Researcher: The surface this nanobody covers is mostly strand, with an adjoining loop, on a copper-binding protein from Burkholderiales. Our sequence may be just one domain of it.

The target: MPTAAAAAAATEPARNSLPWAEAEVRRVDAAAGKISLKHGDIKNLDMPPMTMVFQLRDKALLGNLKAGDRVRFTADKVNGSYTVVDIQPLP

The starting nanobody: QVQLQESGGGLVQAGGSLRVSCAASGRTVSDLDTAWFRQAPGKEREFLAAMETDGTTYYGDSVRGRFTISRDYAKNSVDLQLDGLRPEDTAVYYCAAWLWEYDDEEESLEEYWGQGTQVTVSS

Backbone model:
Amino acid sequence: MPTAAAAAAATEPARNSLPWAEAEVRRVDAAAGKISLKHGDIKNLDMPPMTMVFQLRDKALLGNLKAGDRVRFTADKVNGSYTVVDIQPLP
Amino acid sequence: QVQLQESGGGLVQAGGSLRVSCAASGRTVSDLDTAWFRQAPGKEREFLAAMETDGTTYYGDSVRGRFTISRDYAKNSVDLQLDGLRPEDTAVYYCAAWLWEYDDEEESLEEYWGQGTQVTVSS
């Protein structure tokens, strides 16, 4: 049945396609895996532009990020916790 | 060590109002970044409102215009005024606070949560 495979290939709406938001890193607690982001709208979370603390899903996502860096990131609720799923520096 | 205690929950009819309070001990409330969340049965925790140490406030879209966050310095609390309540606002309301400490030339986050206060809105 080609329709299911073609739809998956052409219009795959996967969870890893969470919308990107932009932010400035405000503070980092690397040991706890927590990051404070001054972010823009996060559409999937109905959050307005604000500063909020997020849990990093994986501490390795932090890389070399530090206060003052501009980033793009994706976030979701994981067991009710606001969690950064992916985060990358902006050029 | 900071401790947070919510109060002011209860049963209210739709269209009514209620004020929930989050009393902080161990630190002055103005030293804390604070927020209110809620969690209804079977749903994930939802952001409602936040107040930064400098007094800047933020609101979730679902509650903007109906809920108001404020501080009461006499009680050392962050309060949430709940107006225009609807049955879908029924939930446990939680207060959270974050305290950034600088120690050994590094920043660390202390995160505190209250036990929650039940708000029930009848139709």
């Amino acid at each position: 049945m080609p329709t299911a495979a073609a739809a998956a290939a052409a219009t795959e709406p996967a969870r890893n396609s969470l919308p990107w938001a932009e932010a400035e890193v405000r503070r980092v607690d690397a040991a706890a895996g927590k990051i404070s982001l001054k972010h823009g709208d996060i559409k999937n979370l109905d959050m307005p532009p604000m500063t909020m603390v997020f849990q990093l899903r994986d501490k390795a996502l932090l890389g070399n990020l530090k206060a003052g860096d501009r980033v793009r990131f994706t976030a979701d609720k994981v067991n009710g916790s606001y969690t950064v799923v992916d985060i990358q520096p902006l050029p | 060590q900071v401790q947070l205690q919510e109060s002011g929950g209860g049963l209210v009819q739709a269209g009514g109002s209620l004020r929930v309070s989050c009393a902080a001990s161990g630190r002055t409330v103005s030293d804390l970044d604070t927020a209110w969340f809620r969690q209804a049965p079977g749903k994930e925790r939802e952001f409602l409102a936040a107040m930064e140490t400098d007094g800047t406030t933020y609101y979730g879209d679902s509650v903007r215009g109906r809920f108001t966050i404020s501080r009461d310095y006499a009680k050392n609390s962050v309060d949430l005024q709940l107006d225009g309540l609807r049955p879908e606002d029924t939930a446990v309301y939680y207060c959270a606070a974050w305290l950034w400490e600088y120690d050994d030339e590094e920043e660390s986050l202390e995160e505190y949560w209250g036990q929650g206060t039940q708000v029930t809105v009848s139709s």

What meets that surface?

Modeller: The binder's framework and CDR2 lie against a methionine-rich stretch and the target's Tyr82, while CDR3 covers the target's Arg27, Asp29, Lys34 and Val53. Numbering is sequential along each chain, without an antibody scheme. All structures and outcomes here are computed, and none is measured.

Researcher: Each swap is made in the baseline, the best binder so far. What does Tyr58Leu in CDR2 do?

Modeller: It underperforms badly in silico. Tyr58 rests against the target's Pro49 and Met50, and with leucine no reliable pose emerges. A greasy side chain alone is apparently insufficient.

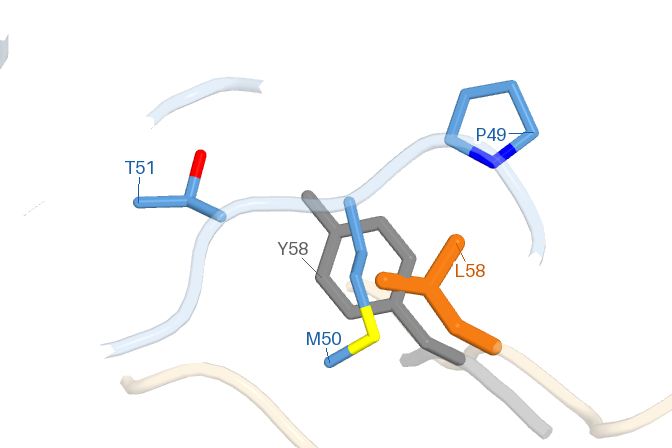
Tyr58Leu beside the target's Pro49 and Met50, with the old side chain gray, the new one orange and target residues blue. These views use one predicted model apiece and draw its polar contacts as dashes; some don't hold up in repeat predictions, and the text doesn't count them.

Researcher: And Tyr58Glu?

Modeller: It is predicted to bind far worse, again without a dependable pose. A carboxylate is probably a poor substitute for a ring against the target's nonpolar Pro49 and Met50.

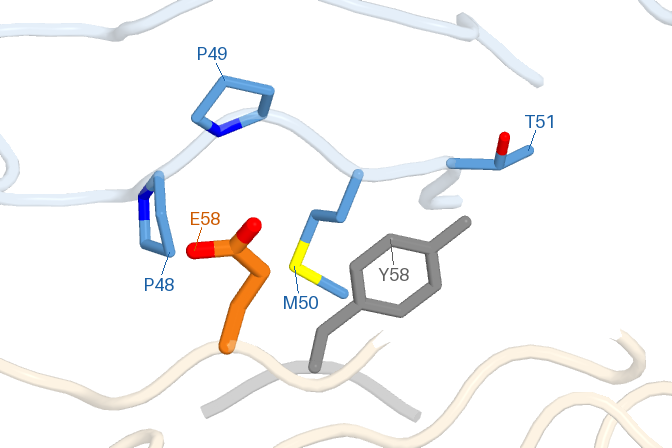
Tyr58Glu near the target's Pro48, Pro49, Met50 and Thr51.

Researcher: What about Glu111Lys in CDR3?

Modeller: That design underperforms in silico. Glu111 forms a salt bridge with the target's Lys34, which a lysine would be expected to repel. The binder adopts a different pose, with Lys111 hydrogen-bonding to the backbone of the target's Leu45.

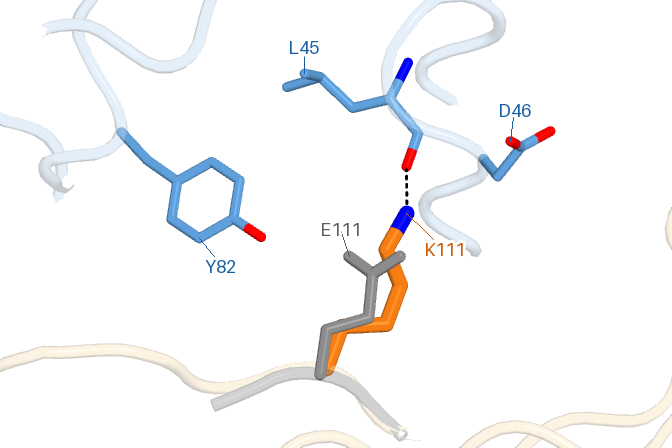
Glu111Lys by the target's Leu45, Asp46 and Tyr82, with the old binder overlaid on the new pose.

Researcher: How does Leu109Trp, also in CDR3, fare?

Modeller: Predicted binding is much worse, and the placement becomes uncertain. Leu109 nestles against the target's Asp29, Lys34 and Val53, with a backbone hydrogen bond to Asp29. Tryptophan may be too bulky for that space.

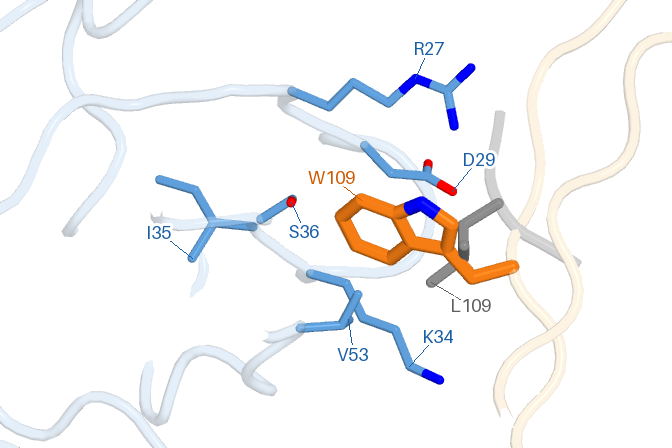
Leu109Trp among the target's Arg27, Asp29, Lys34 and Val53.

Researcher: And Leu109Pro?

Modeller: It too underperforms heavily in silico, with no trustworthy pose. Proline lacks an amide hydrogen and constrains the loop, so it could disrupt both the backbone bond to the target's Asp29 and leucine's packing.

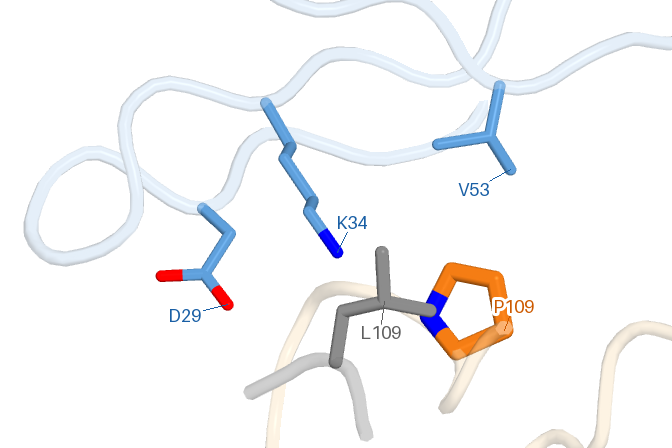
Leu109Pro with the target's Asp29, Lys34 and Val53.

Researcher: What happens with Glu52Tyr in CDR2?

Modeller: The design is predicted to bind worse. Glu52 hydrogen-bonds to the target's Thr51. Tyrosine leans on Thr51 and bonds to the target backbone there and at Met52, so the contacts don't explain the decline.

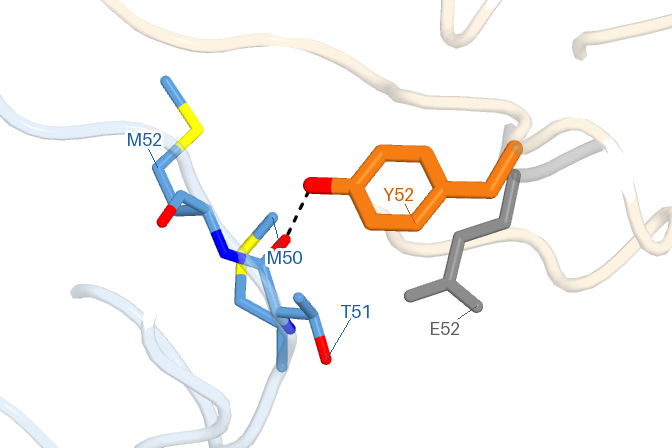
Glu52Tyr beside the target's Met50, Thr51 and Met52.

Researcher: What about Tyr58Trp?

Modeller: It underperforms by a wide margin in silico and has no convincing pose. Aromatic character is retained, so the larger ring system may simply fit poorly against the target's Pro49 and Met50.

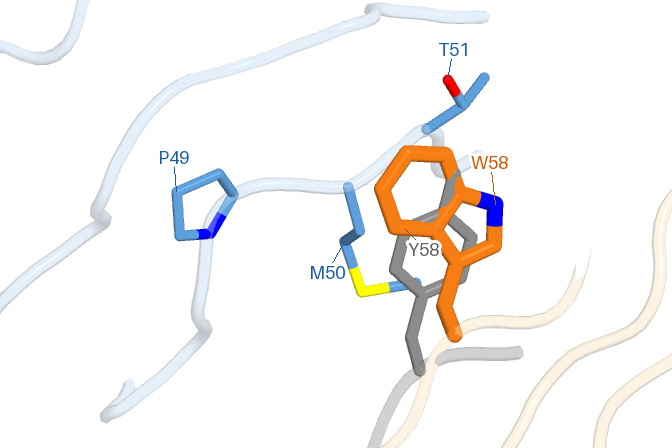
Tyr58Trp near the target's Pro49, Met50 and Thr51.

Researcher: How about Thr56Ser + Glu111Leu, spanning CDR2 and CDR3?

Modeller: The pair is predicted to bind far worse, with the pose unresolved. Thr56 has no consistent target contact, whereas leucine cannot keep Glu111's salt bridge to the target's Lys34. That loss is a plausible cause, but neither swap is isolated.

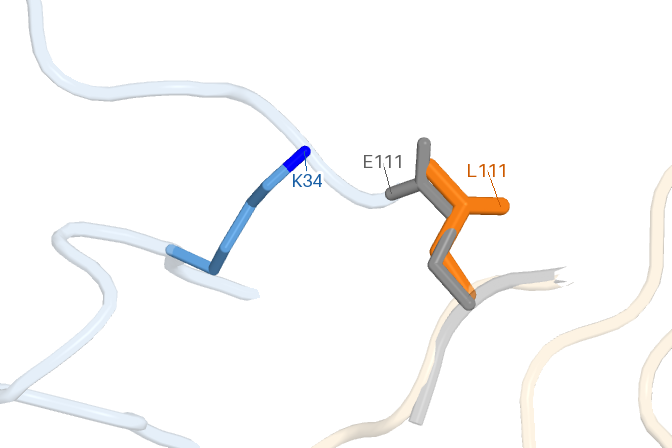
Glu111Leu by the target's Lys34, with the variant overlaid on the earlier pose.

Researcher: And Glu52Thr?

Modeller: In silico it underperforms severely, yielding no reliable pose. Threonine can hydrogen-bond, but may be too short to reach the target's Thr51 as glutamate does.

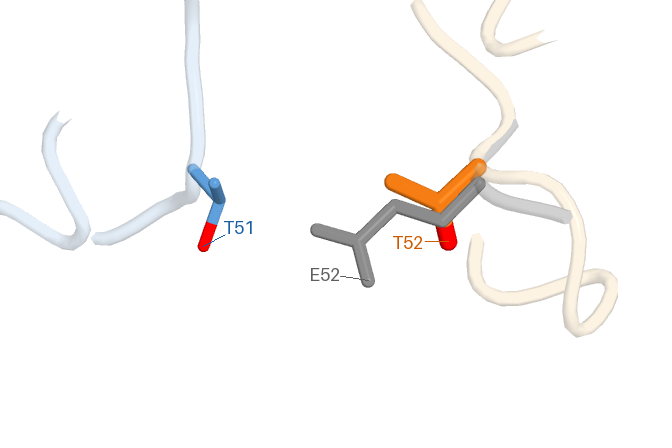
Glu52Thr and the target's Thr51.

Researcher: What does Trp98Ile do in CDR3?

Modeller: Predicted binding becomes much worse. Trp98 lies across the target's Met52 and Val53, and with isoleucine the binder has no clear placement. That hydrophobic patch seems to need a broader side chain.

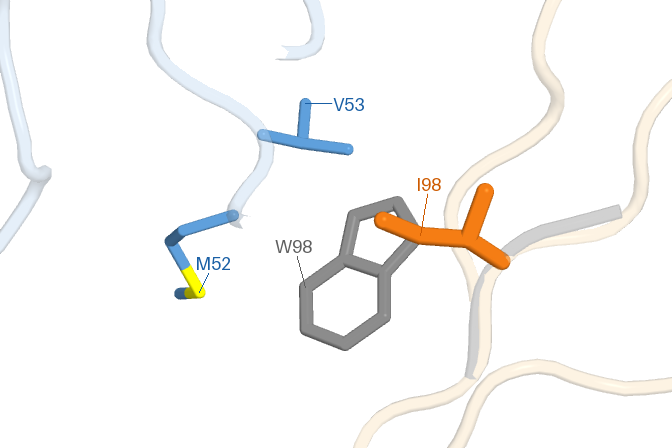
Trp98Ile by the target's Met52 and Val53, with the variant overlaid on the earlier pose.

Researcher: And Glu52Trp?

Modeller: This design underperforms in silico. Tryptophan touches the target's Thr51 and hydrogen-bonds to its backbone. Like tyrosine, it preserves a pose where threonine doesn't, perhaps through reach, yet neither ring matches glutamate.

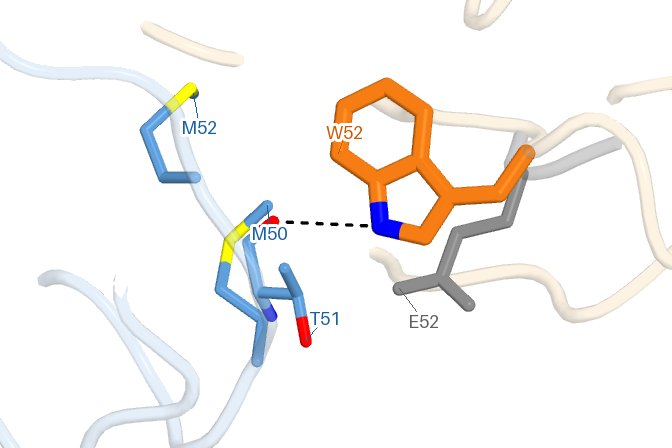
Glu52Trp beside the target's Met50, Thr51 and Met52.

Researcher: What about Glu52Thr + Leu109Lys?

Modeller: It is predicted to bind far worse, with no credible pose. The swaps replace the binder's partner for the target's Thr51 and put a charge near the target's Val53. Glu52Thr alone already has this outcome, so lysine's effect can't be read.

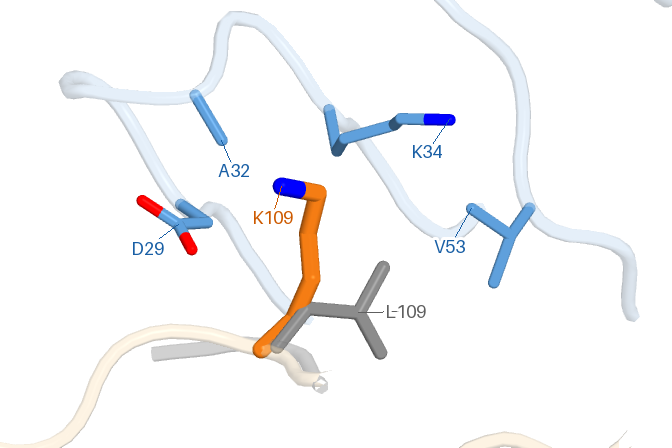
Leu109Lys near the target's Asp29, Lys34 and Val53, with the variant overlaid on the earlier pose.

Researcher: How does Trp100Tyr + Glu107Tyr in CDR3 fare?

Modeller: It outperforms the starting design in silico and becomes the baseline. Trp100 covers the target's Arg27, Val28, Asp29 and Ser36, while Tyr100 meets Arg27 and Val53. Tyr107 keeps Glu107's packing on Arg27 but gives up its salt bridge.

Nearby, the binder's Leu109 adds packing on the target's Arg27 and Ile35 and a backbone bond to Lys34, while Glu111 loses its salt bridge. Aromatic rings often pair well with arginine, which may help, but neither swap can be credited alone.

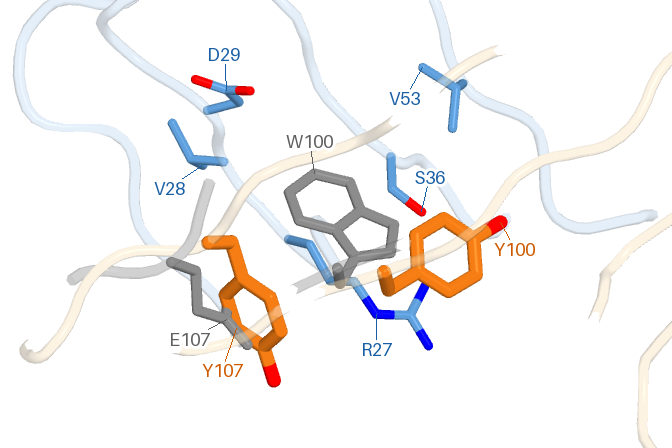
Trp100Tyr + Glu107Tyr around the target's Arg27, Val28, Asp29, Ser36 and Val53.

Researcher: What about Tyr59Ser in CDR2?

Modeller: It is predicted to bind about as well, so the baseline keeps Tyr59. Either side chain only grazes the target's Pro48, which probably explains the indifference.

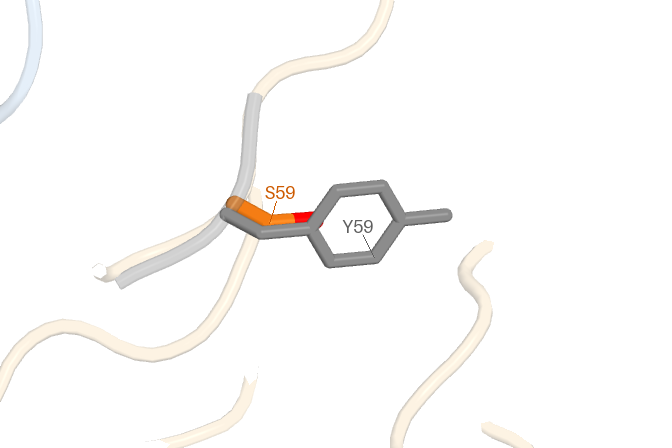
Tyr59Ser, with no target residue near enough to draw.

Researcher: And Tyr107Leu?

Modeller: That one underperforms sharply in silico. Both residues sit against the target's Arg27, so the contacts leave the drop unexplained. Leucine may miss the attraction that a ring or a carboxylate offers arginine.

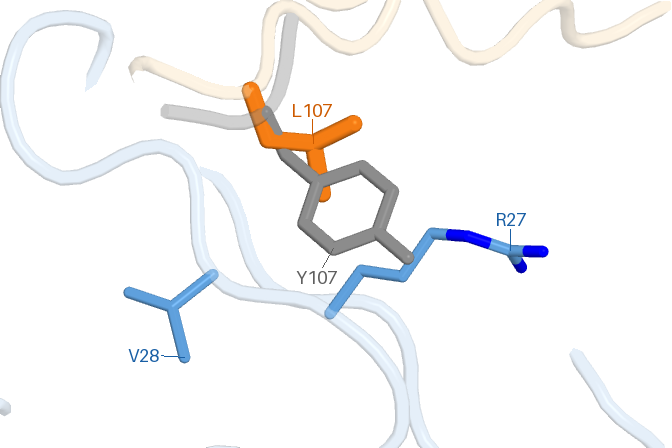
Tyr107Leu beside the target's Arg27 and Val28.

Researcher: What does Leu109Ile do?

Modeller: It is predicted to bind far better and is carried forward. Isoleucine keeps the packing on the target's Arg27, Asp29, Lys34, Ile35 and Val53 and the backbone bond to Asp29, while dropping the Ser36 contact and the backbone bond to Lys34.

In the framework, the binder's Arg45 and Phe47 gain backbone bonds to the target's Tyr82, and the binder's Ser62 gains one to the target's Asp46. Branching closer to the backbone may let the whole nanobody seat better.

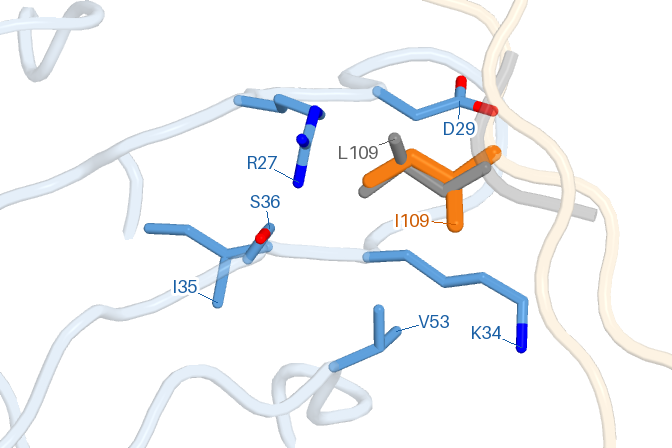
Leu109Ile among the target's Arg27, Asp29, Lys34, Ile35, Ser36 and Val53.

Researcher: And Tyr58His?

Modeller: It outperforms the baseline in silico and takes its place. Histidine still rests on the target's Met50, but trades tyrosine's packing on Pro49 for a hydrogen bond to that residue's backbone. A modestly sized, polar ring seems to suit this site, though leucine, glutamate and tryptophan were tried with the original CDR3.

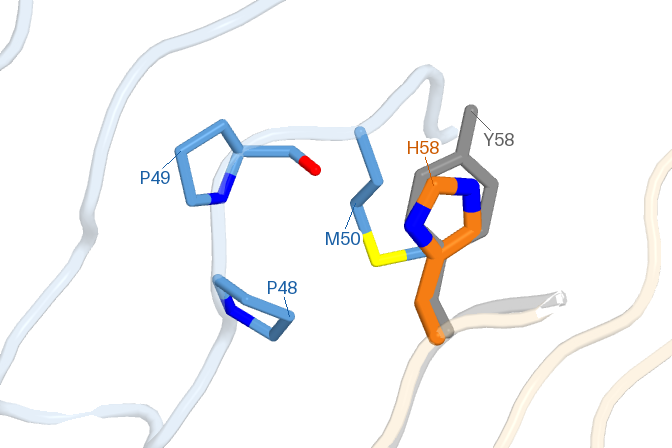
Tyr58His near the target's Pro48, Pro49 and Met50.

Researcher: What about Ile109Leu?

Modeller: The reversal is predicted to bind worse, so isoleucine stays. Leucine recovers the contact with the target's Ser36 and the backbone bond to Lys34. However, the binder's Phe47 loses its backbone bond to the target's Tyr82, and Glu111's salt bridge to Lys34, present again in this baseline, disappears. Extra local contacts apparently come at the expense of the wider fit.

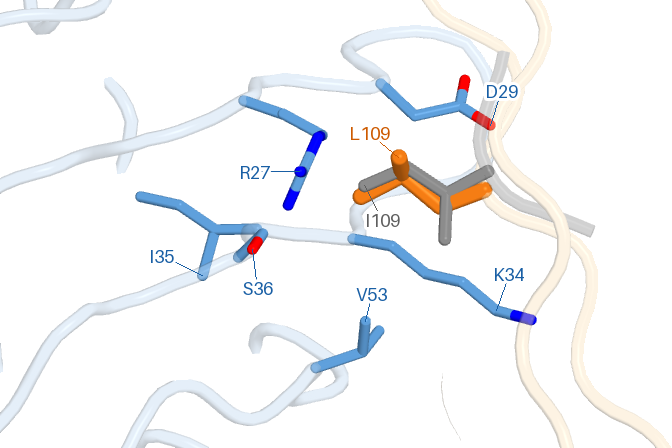
Ile109Leu among the target's Arg27, Asp29, Lys34, Ile35, Ser36 and Val53.

Researcher: Which design is best overall?

Modeller: The one with Tyr58His + Trp100Tyr + Glu107Tyr + Leu109Ile. It is predicted to bind far better than the start, and its interface is modelled with confidence.

Its sequence: QVQLQESGGGLVQAGGSLRVSCAASGRTVSDLDTAWFRQAPGKEREFLAAMETDGTTHYGDSVRGRFTISRDYAKNSVDLQLDGLRPEDTAVYYCAAWLYEYDDEEYSIEEYWGQGTQVTVSS

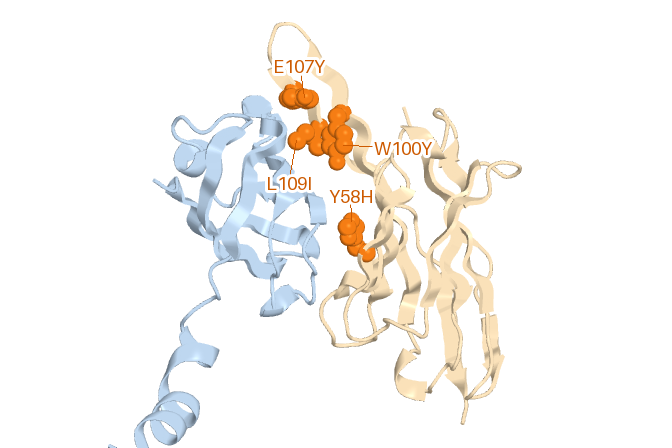
The whole final complex, with the target pale blue, the binder pale orange and the changed side chains as orange spheres.

Researcher: So what does this target want from a binder?

Modeller: In CDR3, the predictions favor broad Trp98 over the target's Met52 and Val53, the pair Tyr100 and Tyr107 against its Arg27, and Ile109 between its Asp29, Lys34 and Val53. They also favor acidic Glu111 facing the target's Lys34, although that salt bridge comes and goes.

In CDR2, they favor a small polar ring, His58, by the target's Pro49 and Met50. Glu52 is preferred to the alternatives tried, despite having no clear contact in the final model, while position 59 tolerates serine.

The binder's framework, never varied, also carries the interface. Its Phe37 and Phe47 cover target methionines, Arg45 and Phe47 bond to the target's Tyr82, and Asp61 and Ser62 bond to the target's Asp46.

The predictions argue against leucine, glutamate or tryptophan at binder position 58, isoleucine at 98, leucine at 107, tryptophan or proline at 109, and lysine at 111. More contacts at one position need not mean better predicted binding.